# Reading an Antibody Interface on a Bacillales tRNA Methyltransferase

## The surface under the antibody

The target is a tRNA methyltransferase from Bacillales, possibly a single domain of the full protein. The binder, an antibody Fv with one heavy and one light chain, covers a largely oily patch built from helices and the two chain ends, with positive and polar side chains around it. Structures and outcomes here are all computed; no measurement has confirmed them.

Target sequence: MKIFENIINHKVSTITTEELLKYAKQFQISINQTQAKQIANYLRGKQVNIFQDSERSKIIKEIAKIAGPDTAREVNKLFMQFTK

Starting binder, heavy then light chain: VH: QVQLVQSGAEVKKPGASVKVSCKASGYTSTPSEFHWVRQAPGQGLEWMGYILYPIDYLEYNQKFKDRVTMTRDTSTSTVYMELSSLRSEDTAVYYCARLYVLRQELLYWGQGTLVTVSS VL: DVVMTQSPLSLPVTLGQPASISCRSSQSLLDDDGDYSLHWFQQRPGQSPRRLIYKASNRDSGVPDRFSGSGSGTDFTLKISRVEAEDVGVYYCSQFGLGTTTFGGGTKVEIK

In silico complex, binder last:
């Protein structure tokens, strides 16, 4: 499990705007380019662990600020699939 | 019932490429490692690499890294392995196998794809 | 790369008797989770491989309890407590979790 967690956390901490838009389209999550840039800038370099509930919640709250509560809910559903 | 169905047997000439497909008919959204393992006639198992599903991450066996490309098509729940610059020693049965990352007791194998490389 | 060495290469066995297959790795298979990334596979003639044991000692679903795995570090063993006719085939050990996957050379189990 730690290898998988490290892969995911590293992807989150290094994500580009372009990658974020690609994954959003793949997972059918609504974000525009401005929102994706803001989210990617928030995530890059933060060394977050999305497998920790408190750290994940901070990310979801920030996504809600940037892209709204509906988008944040969809992202949270996705993160829950990776943490179970 | 989770199944992996691979593409059919292929005959290739040296120098050509082959692209083998592996379609998952069960759990398509759950994080999985799709491994490729080959077996030459009368020989043991040889690991070629894996592609992680659904996140863009992969690992290749260094022996094959210059000749193998693994890709996926999320819309069809299919993973692919392409081996280029084929030689006669690449004649083998090529297997895909799906390991569920979060439930490693779940491992499934495809039926195998015979690739014959003959001059 | 991790080298996996199996012994014996060929194992003729008598029905109902125990059998034992050894696997050695060139380096420790202990992963970051404290598990041994060592697995055992069976391949019956003409079939795809089937995993028997994962993480050194855990039996896969549907695997009879006559199969058991043990070992630690670099030395691992697969045991069949009472060999049955359906156990004929080639057995492979394999490692994961060290960046790549490797298989042992295989042990062919035959009935005497």
């Amino acid at each position: 499990m730690k290898i998988f967690e490290n892969i995911i956390n590293h992807k989150v901490s290094t994500i580009t705007t372009e990658e974020l838009l690609k994954y959003a389209k793949q997972f059918q999550i609504s974000i525009n380019q401005t929102q994706a840039k803001q989210i990617a800038n928030y995530l890059r370099g933060k060394q977050v662990n999305i497998f920790q509930d408190s750290e994940r919640s901070k990310i979801i709250k920030e996504i809600a600020k940037i892209a709204g509560p509906d988008t944040a809910r969809e992202v949270n559903k996705l993160f829950m699939q990776f943490t179970k | 019932q989770v199944q992996l169905v691979q593409s059919g047997a292929e005959v290739k000439k040296p120098g050509a490429s082959v692209k083998v497909s592996c379609k998952a008919s069960g759990y398509t959204s759950t994080p999985s490692e799709f491994h490729w393992v080959r077996q030459a006639p009368g020989q043991g198992l040889e690991w070629m690499g894996y592609i992680l599903y659904p996140i863009d991450y992969l690992e290749y066996n260094q022996k094959f890294k210059d000749r193998v490309t693994m890709t996926r098509d999320t819309s069809t729940s299919t993973v692919y392995m392409e081996l280029s610059s084929l030689r006669s020693e690449d004649t083998a049965v090529y297997y895909c196998a799906r390991l569920y990352v979060l439930r490693q007791e779940l491992l499934y194998w495809g039926q195998g794809t015979l690739v014959t490389v003959s001059s | 790369d991790v080298v996996m060495t199996q012994s014996p290469l060929s194992l003729p066995v008598t029905l109902g008797q125990p059998a034992s297959i050894s696997c050695r790795s060139s380096q420790s298979l202990l992963d970051d989770d404290g598990d041994y990334s060592l697995h055992w596979f069976q391949q019956r003639p003409g079939q795809s491989p089937r995993r028997l044991i994962y993480k050194a000692s855990n039996r896969d679903s549907g695997v009879p309890d006559r199969f058991s795995g043990s070992g630690s570090g670099t030395d691992f063993t697969l045991k069949i407590s009472r060999v049955e006719a359906e156990d004929v085939g080639v057995y492979y050990c394999s490692q994961f979790g060290l960046g790549t996957t490797t298989f042992g050379g295989g042990t062919k189990v035959e009935i005497k």

Residues are numbered sequentially along each chain. On the target, Phe4, Ile7, Ile8, Phe27 and Phe82 supply much of the oily surface, Met1 lies at one edge, and Lys2, Lys22 and Lys84 bring positive charge. In the starting model, heavy Pro31, Leu52, Val101 and Leu102 meet Phe4. Heavy Pro54 rests against Phe27 and Phe82 while its backbone hydrogen-bonds to Gln26. Heavy Asp56 forms a salt bridge with Lys22, and light Asp32 and Asp33 lie near Lys2 and Met1.

## CDR-H1, beside the oily patch

The first step is a single heavy-chain mutation, E33L. Binding to the target after E33L is tentatively predicted to be much improved, so the mutation is carried forward. Neither Glu33 nor Leu33 has a steady target contact. Elsewhere, light Leu98 gains Phe4, while heavy Ile55 loses Ile8 and heavy Leu102 loses Met1. These shifts do not explain so large a gain; removing a charge close to an oily interface may help, but that is an inference.

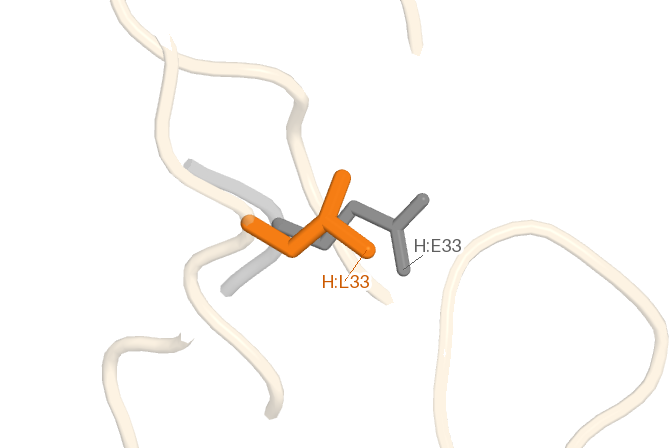
Heavy E33L, with the old side chain gray and the new one orange; no target residue, which would be blue, is close enough to be drawn. These views use one predicted model apiece and draw its polar contacts as dashes; a bond that most other predictions lack is treated as absent in the text.

## Around Met1, Phe4 and Phe82

The next step combines heavy L102T with light D32F + D33N. The binder bearing these mutations is predicted to engage the target far less tightly than the parent sequence does, and it is set aside. In the parent, heavy Leu102 lies against Phe4 and Phe82, light Asp32 against Lys2, and the light Asp33 side chain hydrogen-bonds to the backbone of Met1. The variant yields no reliable placement for the new residues. Loss of oily surface and of negative charge near Lys2 may both contribute, but the step cannot separate them.

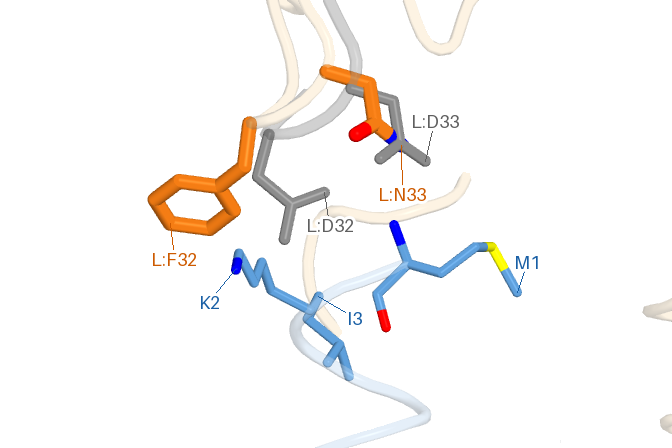
Light D32F + D33N, laid onto the earlier design's pose, with target Met1, Lys2 and Ile3.

Three heavy-chain mutations follow: P31V + P54M + L102M. Assuming the binder acquires them, the complex is predicted to be less stable, and the parent sequence stays. Val31 keeps Phe4 and Phe82, and Met54 keeps Phe27, Phe82 and the backbone hydrogen bond to Gln26. Met102 keeps Phe4 but exchanges Phe82 for Thr83 and Lys84. Ile55 even gains Ile8 and a backbone hydrogen bond to Tyr23. The loss of oily contact with Phe82 may matter, though the contacts as a whole do not settle the question.

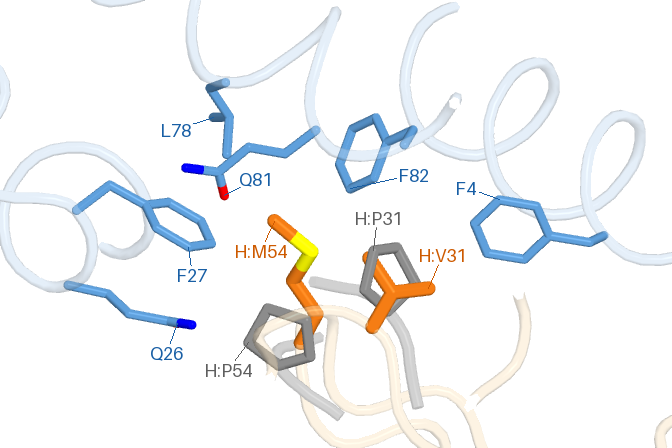
Heavy P31V + P54M, with target Phe4, Gln26, Phe27, Leu78, Gln81 and Phe82.

The next step pairs heavy P54H + L102D. When this pair is introduced into the parent sequence, predicted binding is greatly weakened, and neither mutation is kept. His54 retains the backbone hydrogen bond to Gln26 and the contact with Phe82 but loses Phe27. Asp102 leaves both phenylalanines and only grazes Lys84. Heavy Leu99 and Glu105 gain Met1, while heavy Thr74 loses Gln26, light Asp32 loses Lys2 and light Leu98 loses Phe4. A likely contributor is the replacement of an oily side chain by a charged one beside Phe4 and Phe82.

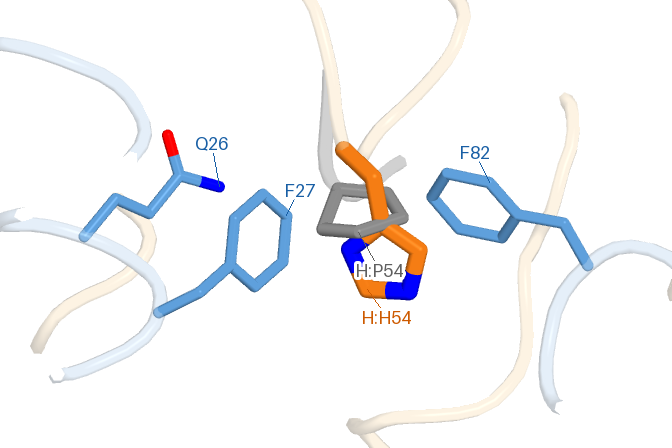
Heavy P54H, with target Gln26, Phe27 and Phe82.

The light chain is then tested alone with D32E. Our model estimated that D32E did not appreciably change binding, and the parent sequence stays. Both Asp32 and Glu32 lie against Lys2. The natural inference is that either acid suits this positive neighbor, and the extra length of glutamate brings no predicted advantage.

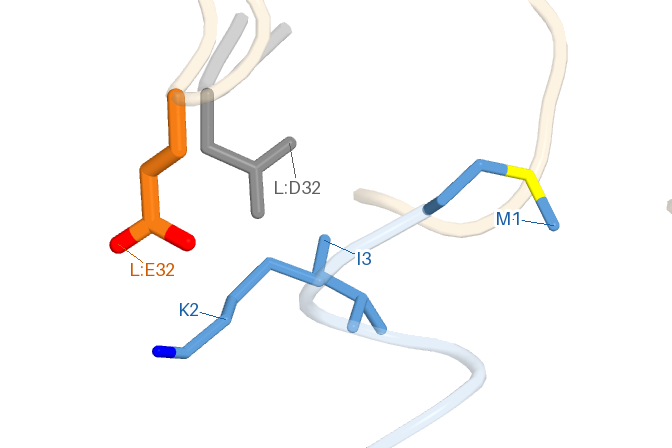
Light D32E, with target Met1, Lys2 and Ile3.

Heavy Y27I + L102E comes next. Binding to the target after Y27I + L102E is tentatively predicted to be much reduced, so the pair is discarded. Position 27 has no steady target contact before or after. Glu102 lies against Lys84 but gives up Phe4 and Phe82, and light Leu98 also loses Phe4. Opposite charges at Lys84 evidently do not rescue this combination; the lost oily contacts may outweigh them.

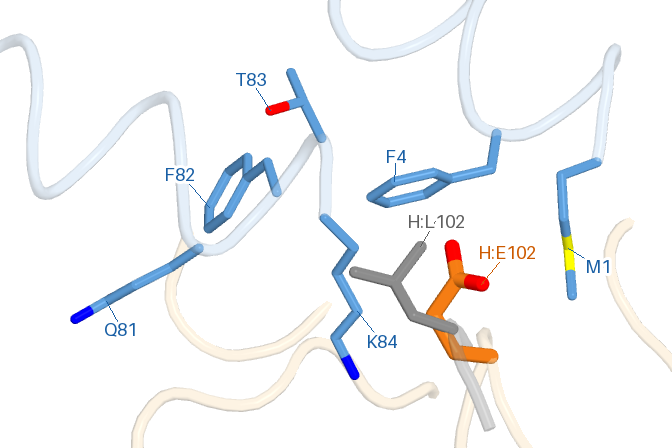
Heavy L102E, with target Met1, Phe4, Gln81, Phe82, Thr83 and Lys84.

Another CDR-H1 pair is heavy Y27L + S29K. The binder bearing it is predicted to engage the target about as tightly as the parent sequence does, so it is not adopted. Residue 27 again makes no steady contact. Ser29 hydrogen-bonds to Gln81, whereas Lys29 lies along Phe27. One modest contact replaces another, which may be why the predicted balance barely moves.

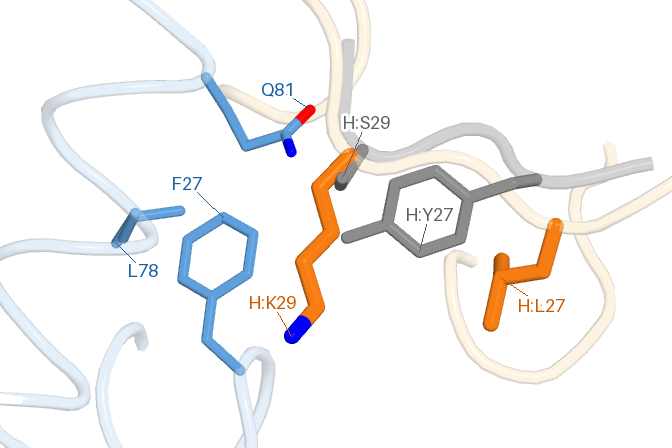
Heavy Y27L + S29K, with target Phe27, Leu78 and Gln81.

## From CDR-H2 across to CDR-L3

This step joins heavy I55L + Q104R with light G99W. Assuming the binder acquires all three, the complex is predicted to be far less stable, and the parent sequence is retained. Leu55 keeps Tyr23 and Phe82, as Ile55 had. Arg104 loses a slight touch on Met1. Light Trp99 gains Ile3 and Ile7, where Gly99 only brushed Ile3, but neighboring light Leu98 loses Phe4. The bulk of tryptophan may disturb its surroundings, although the mutations are not tested separately.

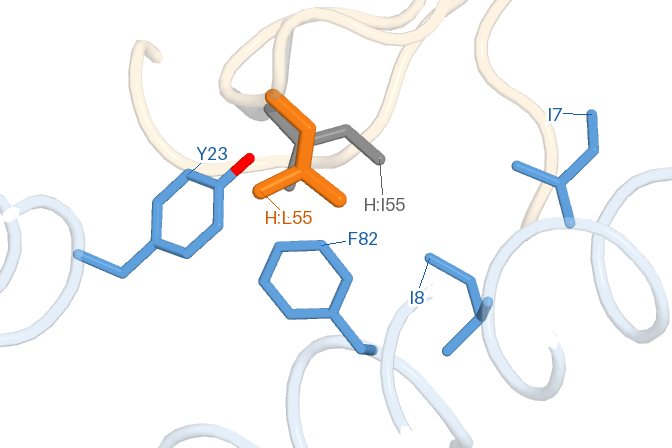
Heavy I55L, with target Ile7, Ile8, Tyr23 and Phe82.

Light L98D is examined by itself. When L98D is introduced into the parent sequence, predicted binding is weakened, and leucine remains. Leu98 sits against Phe4; Asp98 loses that contact and barely reaches Ile3. Heavy Leu33 and Leu99 both gain Met1, without offsetting the predicted loss. A charged side chain is probably a poorer match than leucine for this oily spot.

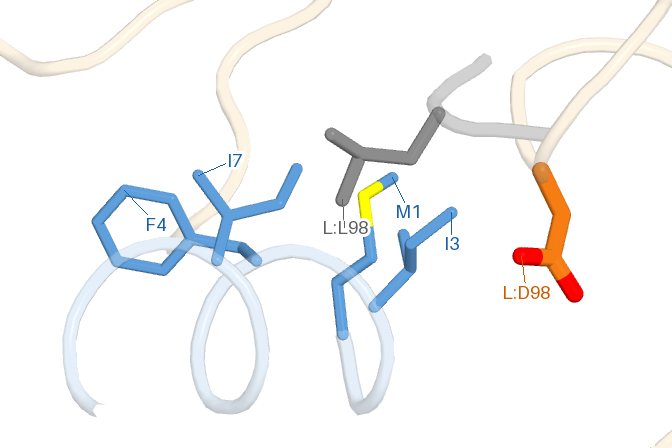
Light L98D, with target Met1, Ile3, Phe4 and Ile7.

The same light-chain mutation returns in company: heavy V101P with light G97S + L98D. Our model estimated that this combination boosted binding, and all three mutations enter the parent sequence. Pro101 keeps Phe4 and adds Met1. Light Ser97 and Asp98 make only slight contact with Ile3. Heavy Pro31 gains Gln81, heavy Leu102 gains Thr83 and light Phe96 gains Met1, while heavy Thr74 loses Gln26. Since L98D alone is predicted to weaken binding, its partners may compensate, perhaps through the added oily contact with Met1. The share due to V101P or G97S remains unresolved.

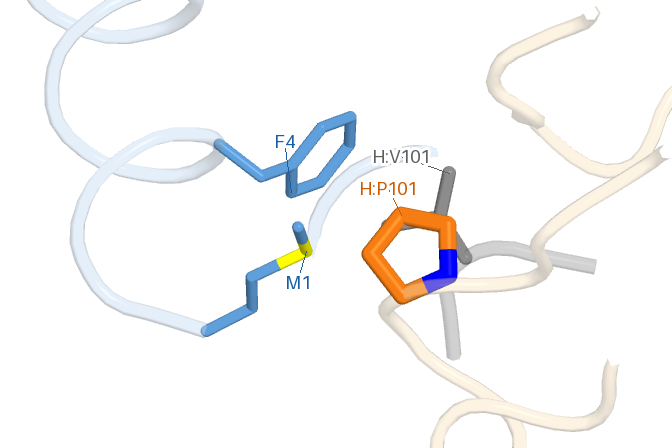
Heavy V101P, with target Met1 and Phe4.

## The CDR-H3 center and its neighbors

Heavy I55V + P101W is combined with light D33E. Binding to the target after these mutations is tentatively predicted to be much reduced, and none is carried forward. Val55 keeps Tyr23 but loses Phe82. Trp101 leaves Met1, keeps Phe4, gains Ile8 and Phe82, and its side chain hydrogen-bonds to the backbone of Phe82. Light Glu33 gains Met1, and both heavy Leu33 and light Phe96 gain Phe4. Yet heavy Pro31, Leu52 and Leu102 all lose Phe4. The large tryptophan may crowd out these neighbors, so that its own new contacts come at their expense.

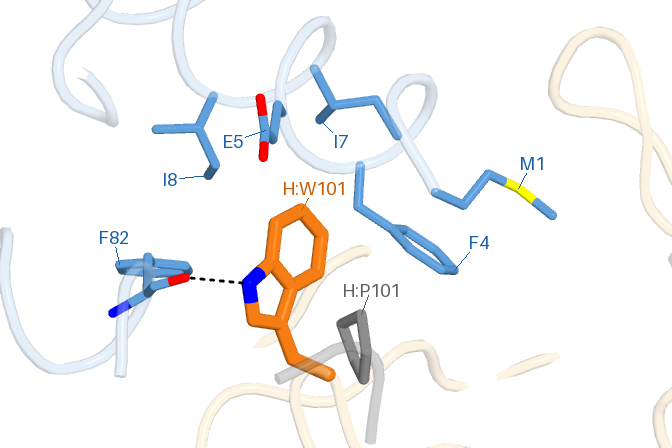
Heavy P101W, with target Met1, Phe4, Glu5, Ile7, Ile8 and Phe82.

Two heavy-chain positions away from direct contact change next, as L58V + L106K. The binder bearing them is predicted to engage the target more tightly than the parent sequence does, and both mutations are carried forward. Neither position has a steady target contact before or after. The contacts offer no explanation, and the pair does not show which mutation matters.

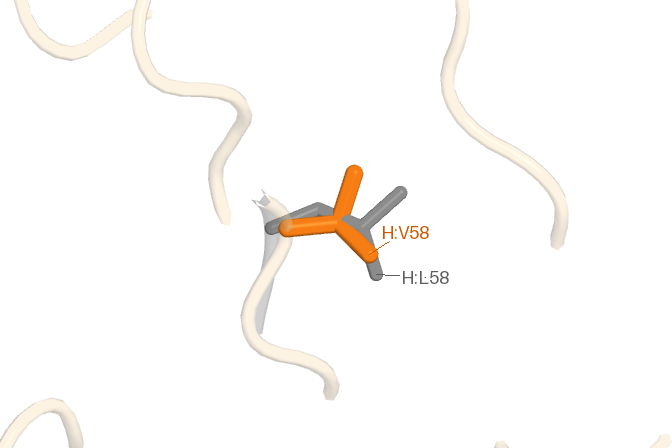
Heavy L58V, with no target residue close enough to be drawn.

Heavy D56L + P101L follows. Assuming the binder acquires this pair, the complex is predicted to be far less stable, so Asp56 and Pro101 remain. Asp56 forms a salt bridge with Lys22 and a hydrogen bond to Tyr23; Pro101 meets Met1 and Phe4. The variant gives no trustworthy placement for either leucine. An uncharged Leu56 cannot replace the salt bridge, a plausible source of loss, but the contribution of P101L is unknown.

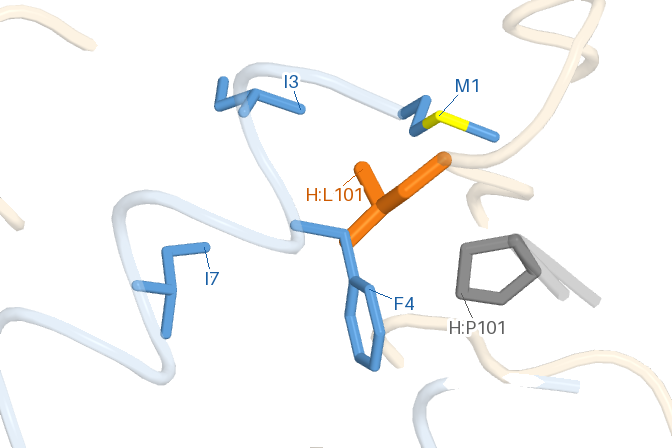
Heavy P101L, with target Met1, Ile3, Phe4 and Ile7.

Position 101 changes again in heavy P101H, together with light D98S. When the pair is introduced into the parent sequence, predicted binding is greatly weakened, and neither is kept. His101 loses Met1 and scarcely reaches Phe4, while Ser98 has the same faint contact with Ile3 as Asp98. Heavy Leu33 exchanges Met1 for Phe4, Ile55 gains Phe27, and the Glu105 side chain hydrogen-bonds to the Met1 backbone. Against this, Pro31 loses Phe4 and Leu52 loses Ile7. The more polar histidine may suit this oily site poorly.

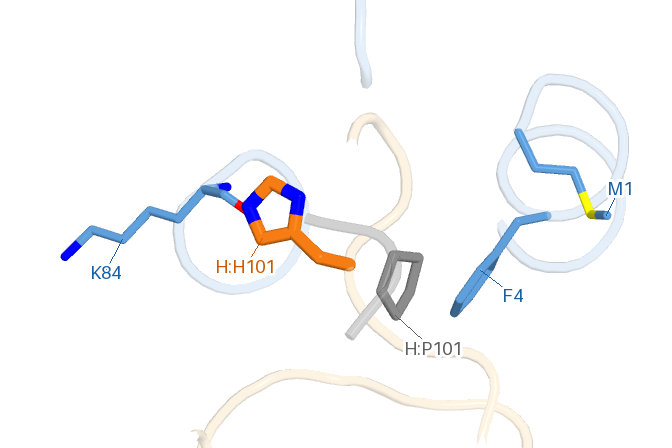
Heavy P101H, with target Met1, Phe4 and Lys84.

Adjacent CDR-H2 residues change in heavy P54Y + I55L. Our model estimated that this pair strongly diminished binding, and the parent sequence stands. Tyr54 preserves Phe27, Phe82 and the backbone hydrogen bond to Gln26. Leu55 keeps Tyr23 but trades Phe82 for Ile8. Nearby, Leu52 loses Ile7 and Asp56 loses its hydrogen bond to Tyr23. The added size of tyrosine may disturb these neighbors, though I55L could contribute as well.

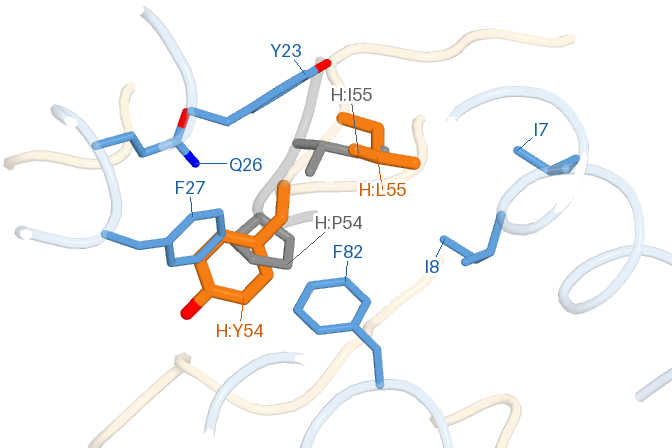
Heavy P54Y + I55L, with target Ile7, Ile8, Tyr23, Gln26, Phe27 and Phe82.

## What this target wants from a binder

The best design overall is the parent sequence that emerged from L58V + L106K. It also carries heavy E33L and V101P with light G97S + L98D, and is predicted to bind far better than the starting binder.

Best design, heavy then light chain: VH: QVQLVQSGAEVKKPGASVKVSCKASGYTSTPSLFHWVRQAPGQGLEWMGYILYPIDYVEYNQKFKDRVTMTRDTSTSTVYMELSSLRSEDTAVYYCARLYPLRQEKLYWGQGTLVTVSS VL: DVVMTQSPLSLPVTLGQPASISCRSSQSLLDDDGDYSLHWFQQRPGQSPRRLIYKASNRDSGVPDRFSGSGSGTDFTLKISRVEAEDVGVYYCSQFSDGTTTFGGGTKVEIK

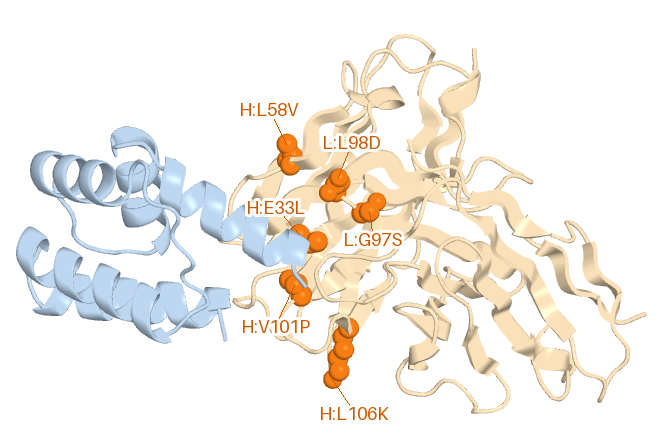
The whole complex, with the target pale blue, the binder pale orange and the side chains that differ from the start shown as orange spheres.

The predictions favor compact, oily heavy-chain residues over the patch: Pro31, Leu52 and Leu102 around Phe4, with Pro101 bridging Phe4 and Met1. At 102, threonine, methionine, aspartate and glutamate all appear in weaker combinations, so leucine is the safer choice, though none was isolated. At 101, proline arrives in a favorable combination, while tryptophan, leucine and histidine appear in strongly unfavorable ones; being oily is evidently not the whole requirement.

In CDR-H2, the predictions favor keeping Pro54, Ile55 and Asp56. Position 54 can preserve its backbone hydrogen bond through several mutations without the design improving, and even close relatives of Ile55 occur only in weaker combinations. Asp56 offers the negative charge that Lys22 calls for. In the light chain, an acid at 32 suits Lys2, with aspartate and glutamate predicted to be equivalent. Asp33 is best left alone, with the caveat that its replacements were tested only in company.

Light position 98 depends on context: aspartate is unfavorable alone, yet present in the best design. Heavy Leu33 is strongly favored, and the Val58 and Lys106 pair is favored too, for reasons the contacts do not reveal. Above all, the predictions caution against giving up oily contact at Phe4 and Phe82 for charge, or adding bulk that costs neighboring residues their hold.